# Mutations in a nanobody modelled against a bacterial globin

Target, a globin from an Alphaproteobacteria bacterium: MTIMSVQGENILESLELVSEAQGDLTEPVYAILFDAHPELEPLFALDTDGGVRGSMLQYALECIMDYIGDRTLVTNFVSSSRYVHHGYGVPEHDFDDFFVAIKQCCQATLGARWTDAMDAEWQAMLKDLSNMKGI

Starting binder, a nanobody (VHH): QVQLVESGGGLVQPRGSLRLSCAASGFTFLIIGMSWYRQAPGKEREMVSTIRLRRGRTNYSDSVKGRFTISRDNAKNTVYLHMNSLKPEDTAVYYCNAKGFIGSPWGQGTQVTVSS

Predicted structure:
Amino acid sequence: MTIMSVQGENILESLELVSEAQGDLTEPVYAILFDAHPELEPLFALDTDGGVRGSMLQYALECIMDYIGDRTLVTNFVSSSRYVHHGYGVPEHDFDDFFVAIKQCCQATLGARWTDAMDAEWQAMLKDLSNMKGI
Amino acid sequence: QVQLVESGGGLVQPRGSLRLSCAASGFTFLIIGMSWYRQAPGKEREMVSTIRLRRGRTNYSDSVKGRFTISRDNAKNTVYLHMNSLKPEDTAVYYCNAKGFIGSPWGQGTQVTVSS
Repeated sequence: MTIMSVQGENILESLELVSEAQGDLTEPVYAILFDAHPELEPLFALDTDGGVRGSMLQYALECIMDYIGDRTLVTNFVSSSRYVHHGYGVPEHDFDDFFVAIKQCCQATLGARWTDAMDAEWQAMLKDLSNMKGI
Repeated sequence: QVQLVESGGGLVQPRGSLRLSCAASGFTFLIIGMSWYRQAPGKEREMVSTIRLRRGRTNYSDSVKGRFTISRDNAKNTVYLHMNSLKPEDTAVYYCNAKGFIGSPWGQGTQVTVSS
């Protein structure tokens, strides 16, 4: 697998189109995440103002934006996030669920505007991100 | 956690010029676009100009087309509004707004006063 095989233009376009349609992505992404993984919702019980939810989604988006950019930091971002989540008792694979939820949010929002090129780029990126190891 | 700070407002004579700045800090990589809005006393806040940061596309309200120019400096995470041919009806508090993947924060505003 090559880290540099995905150009990211279709991923960026999908994110911008979804943001234009939905505005802030936090609520729709977490709705999908909790629908698919209801066991995760209790982990956010004390997050009454949404700050933790926003911060965790922000970190996932940071990984995506670095991945589609110059990829100088993405391995460290993913590894650091997996390590921090493990320290709070969240299984490491649960962070990958954020990337999947973001993709599903884009796909659901765009409907007929979701292209095969978007799908292929997202799948390739998700595979690369899931294979990145800790430091 | 994007924070915006506007600057560059002031008192100016009709047909004069001003350049407003909006500096973004925090998680600026999440910003898709930035906009200028304005609000005169007793009126609703209205869009003035927008710019998409990665694609460069700009838009202007009809009231400012040909007189105002929006631009950005990527290295400084700053967007500018160059205002020319200013009129008394341009008097307002000018606000910067960022549209991001998460959140849409506003700045505190900077006063522009064009003397009558």

The site spans two helical stretches of the target and an adjoining loop. Target L12, L15, L25, L57, L61 and M65 offer hydrophobic surface, while E9, E13, E16, E20 and E62 supply negative charge. Numbering is sequential along each chain and follows no antibody scheme. All structures and binding outcomes here are computed, not measured.

## I to G at position 102

Binder I102, in CDR3, rests against target L57, Q58 and L61. With glycine, the variant is a far poorer predicted binder than the starting design. It has no reliable placement, probably because removing the side chain leaves this largely hydrophobic patch uncovered.

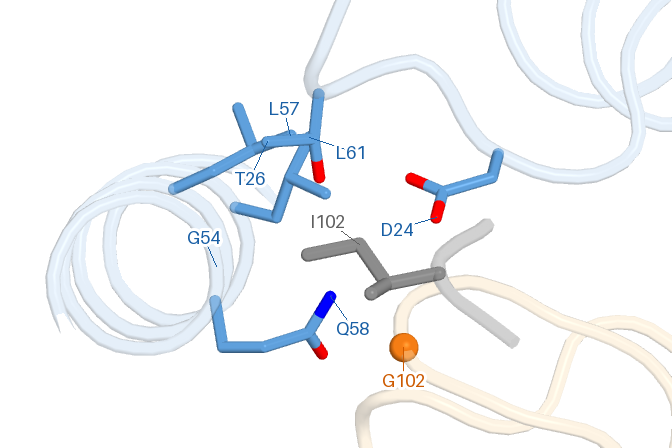
I to G at position 102 near target L57, Q58 and L61, with the old side chain gray, the new residue orange and target residues blue. The close-ups each come from a single predicted structure, whose polar contacts are dashed; only those that persist from model to model count as bonds in the text.

## G to S at position 100

Binder G100 hydrogen-bonds through its backbone to target S19. Serine comes out behind the start in the prediction. No dependable complex emerges; a side chain here may disturb a CDR3 conformation that glycine allows.

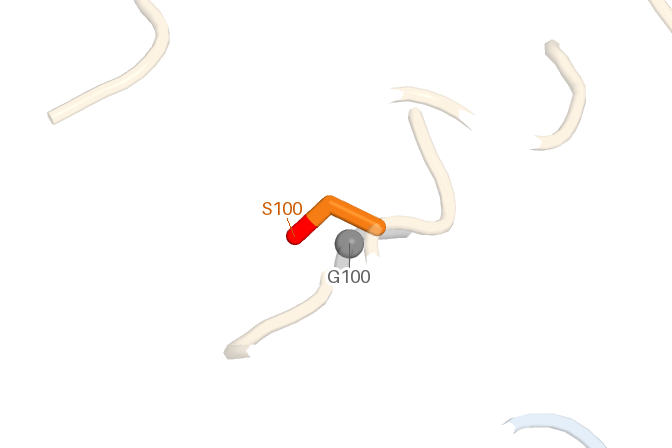
G to S at position 100, with no target residue near enough to draw.

## F to K at position 101

Binder F101 contacts target L15, E16, L25 and M65, and shares a backbone hydrogen bond with L25. By the model, the lysine variant is much less likely to bind than the start. Its placement is uncertain, but burying a charge among hydrophobic residues would plausibly be costly.

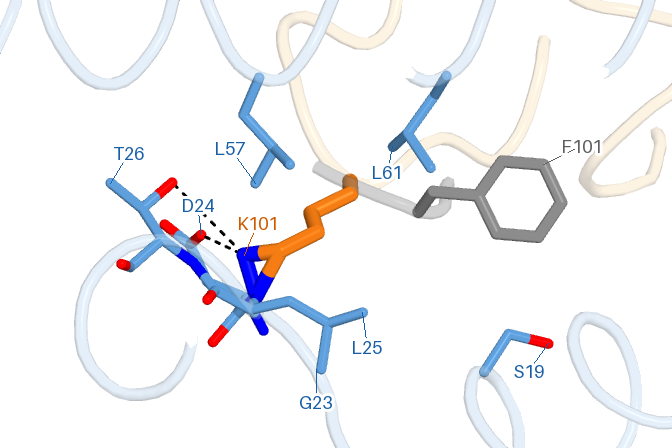
F to K at position 101 near target S19, L25, L57 and L61.

## F to Y at position 29

In CDR1, binder F29 lies against target E62 and M65. Tyrosine leaves the prediction about level, and the start remains the best design so far. Y29 only grazes target M65, and binder R55 loses its salt bridge to target E16. Close ring packing at position 29 may therefore matter little.

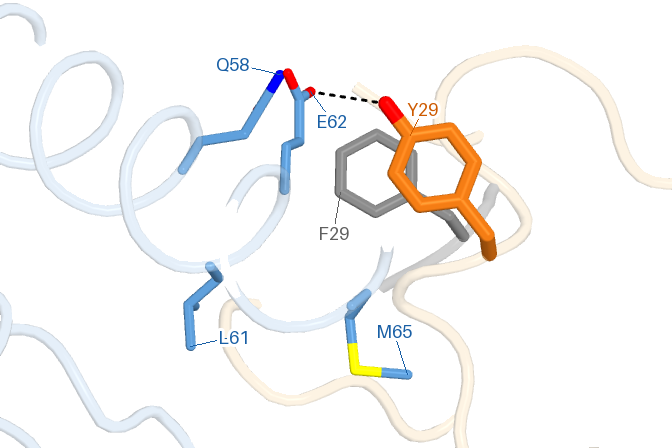
F to Y at position 29 near target E62 and M65.

## L to F at position 30

Binder L30 touches target Q58 and L61. Phenylalanine makes a poorer predicted binder than the start. The model settles on no clear arrangement, perhaps because the rigid ring fits badly in the space leucine occupies.

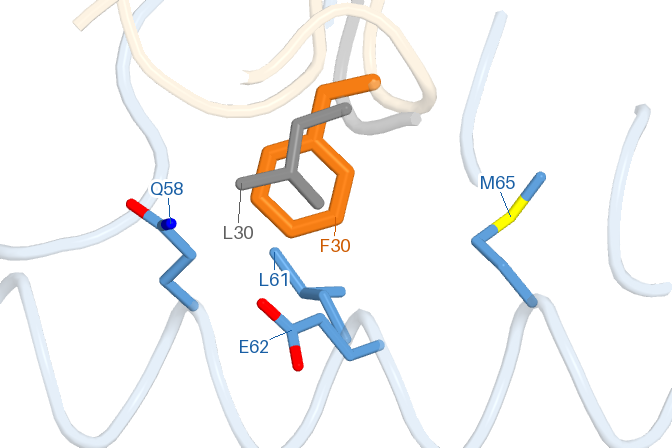
L to F at position 30 near target Q58, L61, E62 and M65.

## R to I at position 54

Binder R54, in CDR2, leans on target L12. The isoleucine variant falls far behind the start in the prediction and cannot be placed reliably. Although hydrophobic, isoleucine may lack the reach of arginine, and it removes positive charge near an acidic surface.

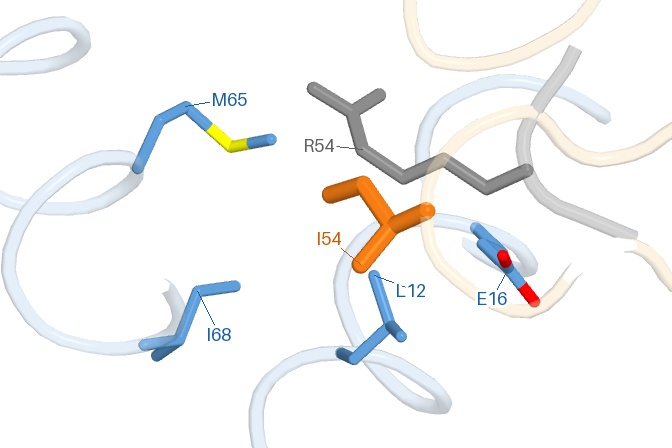
R to I at position 54 near target L12, E16, M65 and I68.

## F to L at position 101

Leucine replaces the binder ring that meets target L15, E16, L25 and M65. This variant is a better predicted binder than the start and becomes the best design so far.

L101 keeps the backbone bond to target L25 and nestles among L15, L25 and L61. Binder I32 gains contact with target L15 and M65, and binder R52 forms a salt bridge to target E13. Binder K99 loses its packing against target E20, and binder G100 its bond to target S19. A smaller hydrophobic side chain may let the loops settle more favorably.

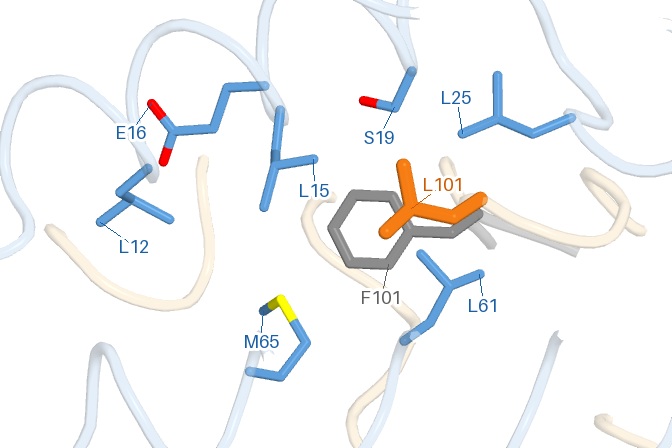
F to L at position 101 near target L15, L25, L61 and M65.

## L to T at position 30, R to S at position 55, S to L at position 104

In the L101 design, binder L30 contacts target Q58, L61 and E62. Binder R55 forms salt bridges to target E9, E13 and E16 and touches L12, while binder S104 hydrogen-bonds to the target G23 backbone. Together, the mutations come out behind that design in the prediction.

T30 only brushes its neighbors, S55 has just a hydrogen bond to target E16, and L104 makes no lasting contact. Binder L101 gains target V18, but binder R52 loses its bridge to target E13, and binder G103 its backbone bond to target G23. Lost charge pairing is a plausible cause, though no mutation is isolated.

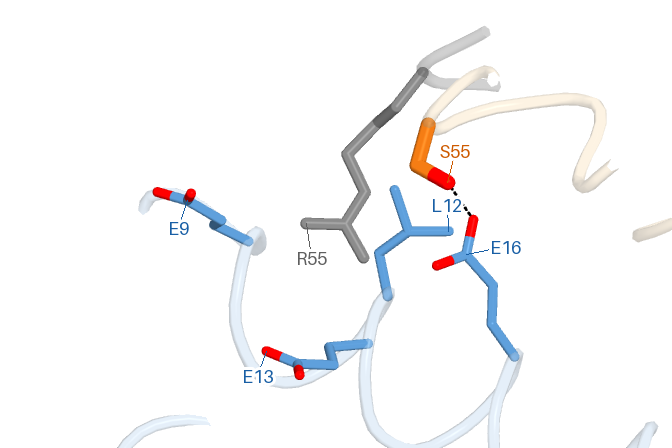
R to S at position 55 near target E9, L12, E13 and E16.

## S to N at position 104

This variant changes only binder S104, the partner of the target G23 backbone. It is about as likely to bind, by the model, as the best design so far and is not kept. N104 hydrogen-bonds to the target S19 backbone and rests on G23, apparently trading one polar contact for a comparable one.

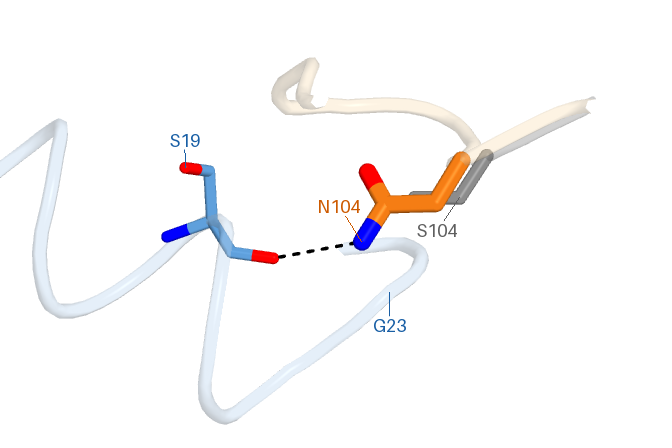
S to N at position 104 near target S19 and G23.

## F to D at position 29

Aspartate replaces binder F29, whose ring still meets target E62 and M65. The variant comes out ahead in the prediction, so D29 joins L101 in the best design so far.

D29 sits near the similarly charged target E62, which does not explain the gain. Elsewhere, binder I32 gains contact with target S19, and binder R57 loses a salt bridge to target E13. Any benefit may be indirect, through a shift in how CDR1 sits.

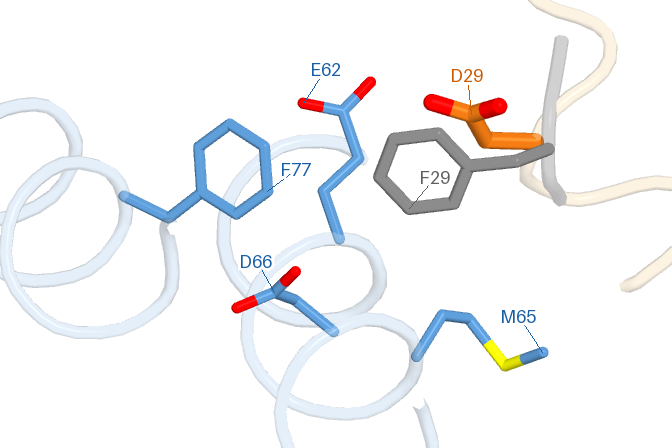
F to D at position 29 near target E62, M65, D66 and F77.

## D to P at position 29, L to R at position 30, I to W at position 102

Binder D29 lies near target E62, binder L30 touches target Q58, L61 and E62, and binder I102 covers target L57 and Q58. The combination is a far poorer predicted binder than the best design so far. No trustworthy complex results. Backbone restriction by proline, charge beside target L61 or the bulk of tryptophan could each contribute.

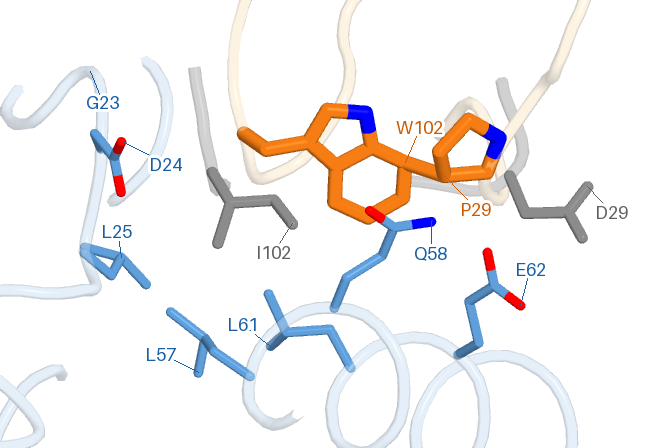
I to W at position 102 and D to P at position 29 near target L57, Q58, L61 and E62.

## G to T at position 100, L to I at position 101, S to Q at position 104

Binder G100 skims target S19, Q22 and G23. Binder L101 contacts target L15, S19, L25 and L61, and binder S104 bonds to the target G23 backbone. The prediction puts this variant far behind the best design so far, with its position unresolved. Adjacent beta-branched residues might distort CDR3, but the individual effects cannot be separated.

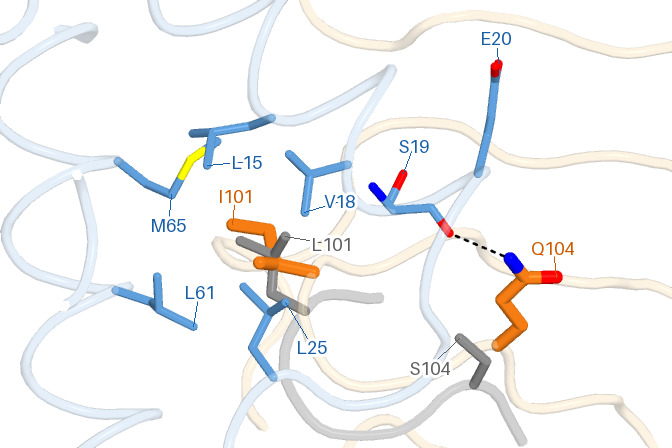
L to I at position 101 and S to Q at position 104 near target L15, S19, L25 and L61.

## F to Q at position 27, L to M at position 30, L to S at position 101

Binder F27 touches target Q58, and binder L30 meets target Q58, L61 and E62. Binder L101 sits among target L15, S19, L25 and L61. By the model, binding is much less likely than for the best design so far. The variant has no reliable placement, possibly because both CDR1 and CDR3 lose hydrophobic surface.

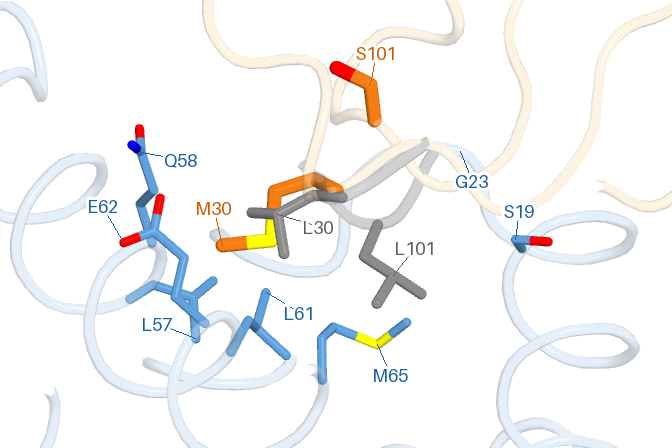
L to S at position 101 and L to M at position 30, overlaid on the earlier design's pose, near target S19, Q58, L61 and E62.

## L to S at position 101

Here serine alone replaces binder L101, the neighbor of target L15, S19, L25 and L61. The result is a far poorer predicted binder than the best design so far, with no convincing complex. This mutation thus suffices for a large loss, probably because serine is too small and polar for the target's leucine cluster.

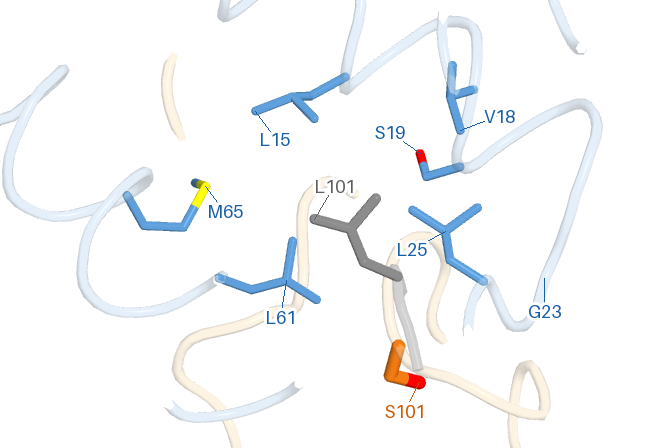
L to S at position 101, overlaid on the earlier design's pose, near target L15, L25 and L61.

## I to V at position 32, I to L at position 102, S to N at position 104

Binder I32 contacts target L15, E16, S19 and M65. Binder I102 touches target L57 and Q58, and binder S104 bonds to the target G23 backbone. The variant comes out ahead of the best design so far in the prediction, and all three mutations are kept.

L102 reaches target L61 as well as L57 and Q58, and makes a backbone hydrogen bond with G23. V32 retains only target E16. N104 bonds to the backbone of target S19, against which binder L101 no longer packs. Leucine may seat CDR3 better, though the gain belongs to the combination; N104 alone made little difference earlier.

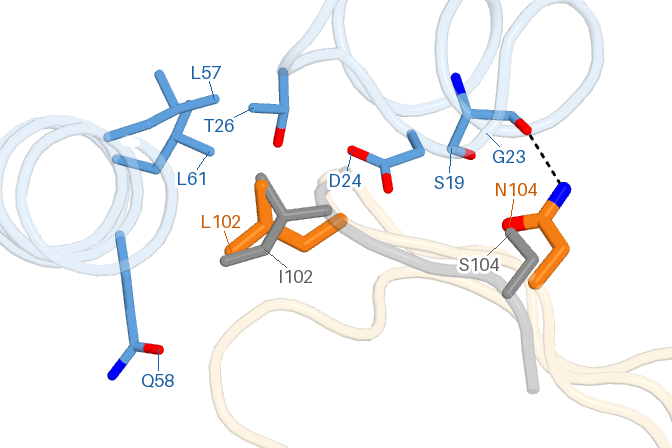
I to L at position 102 and S to N at position 104 near target S19, G23, L57, Q58 and L61.

## The design with D29, V32, L101, L102 and N104

This last variant is the best overall and a far better predicted binder than the start, with a confidently modelled interface.

Final sequence: QVQLVESGGGLVQPRGSLRLSCAASGFTDLIVGMSWYRQAPGKEREMVSTIRLRRGRTNYSDSVKGRFTISRDNAKNTVYLHMNSLKPEDTAVYYCNAKGLLGNPWGQGTQVTVSS

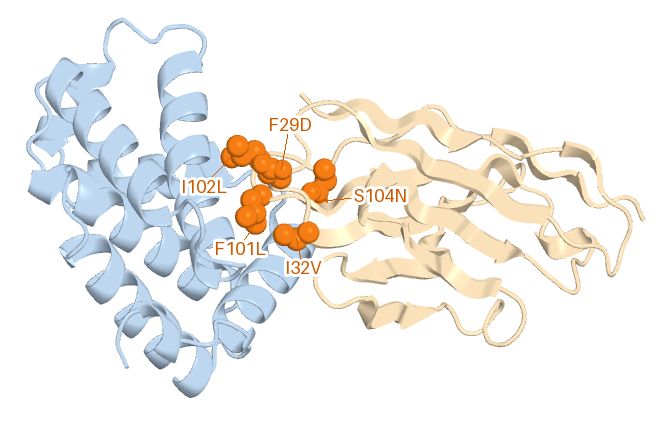
The final complex, with the target pale blue, the binder pale orange and side chains that differ from the start as orange spheres.

## What the predictions favor

The predictions favor medium-sized hydrophobic side chains at binder positions 101 and 102, facing target L15, L25, L57 and L61, with backbone hydrogen bonds to target G23 and L25. Leucine at 30 and glycine at 100 fare better than their singly tested replacements. In CDR2, binder R52, R55 and R57 pair with the target's glutamates among E9, E13, E16 and E20, while binder R54 reaches target L12 and the M65 backbone.

Binder position 29 needs no aromatic ring, and 104 accepts serine or asparagine for bonding to the target backbone. The predictions argue against lysine or serine at 101, glycine at 102, serine at 100, phenylalanine at 30 and isoleucine at 54.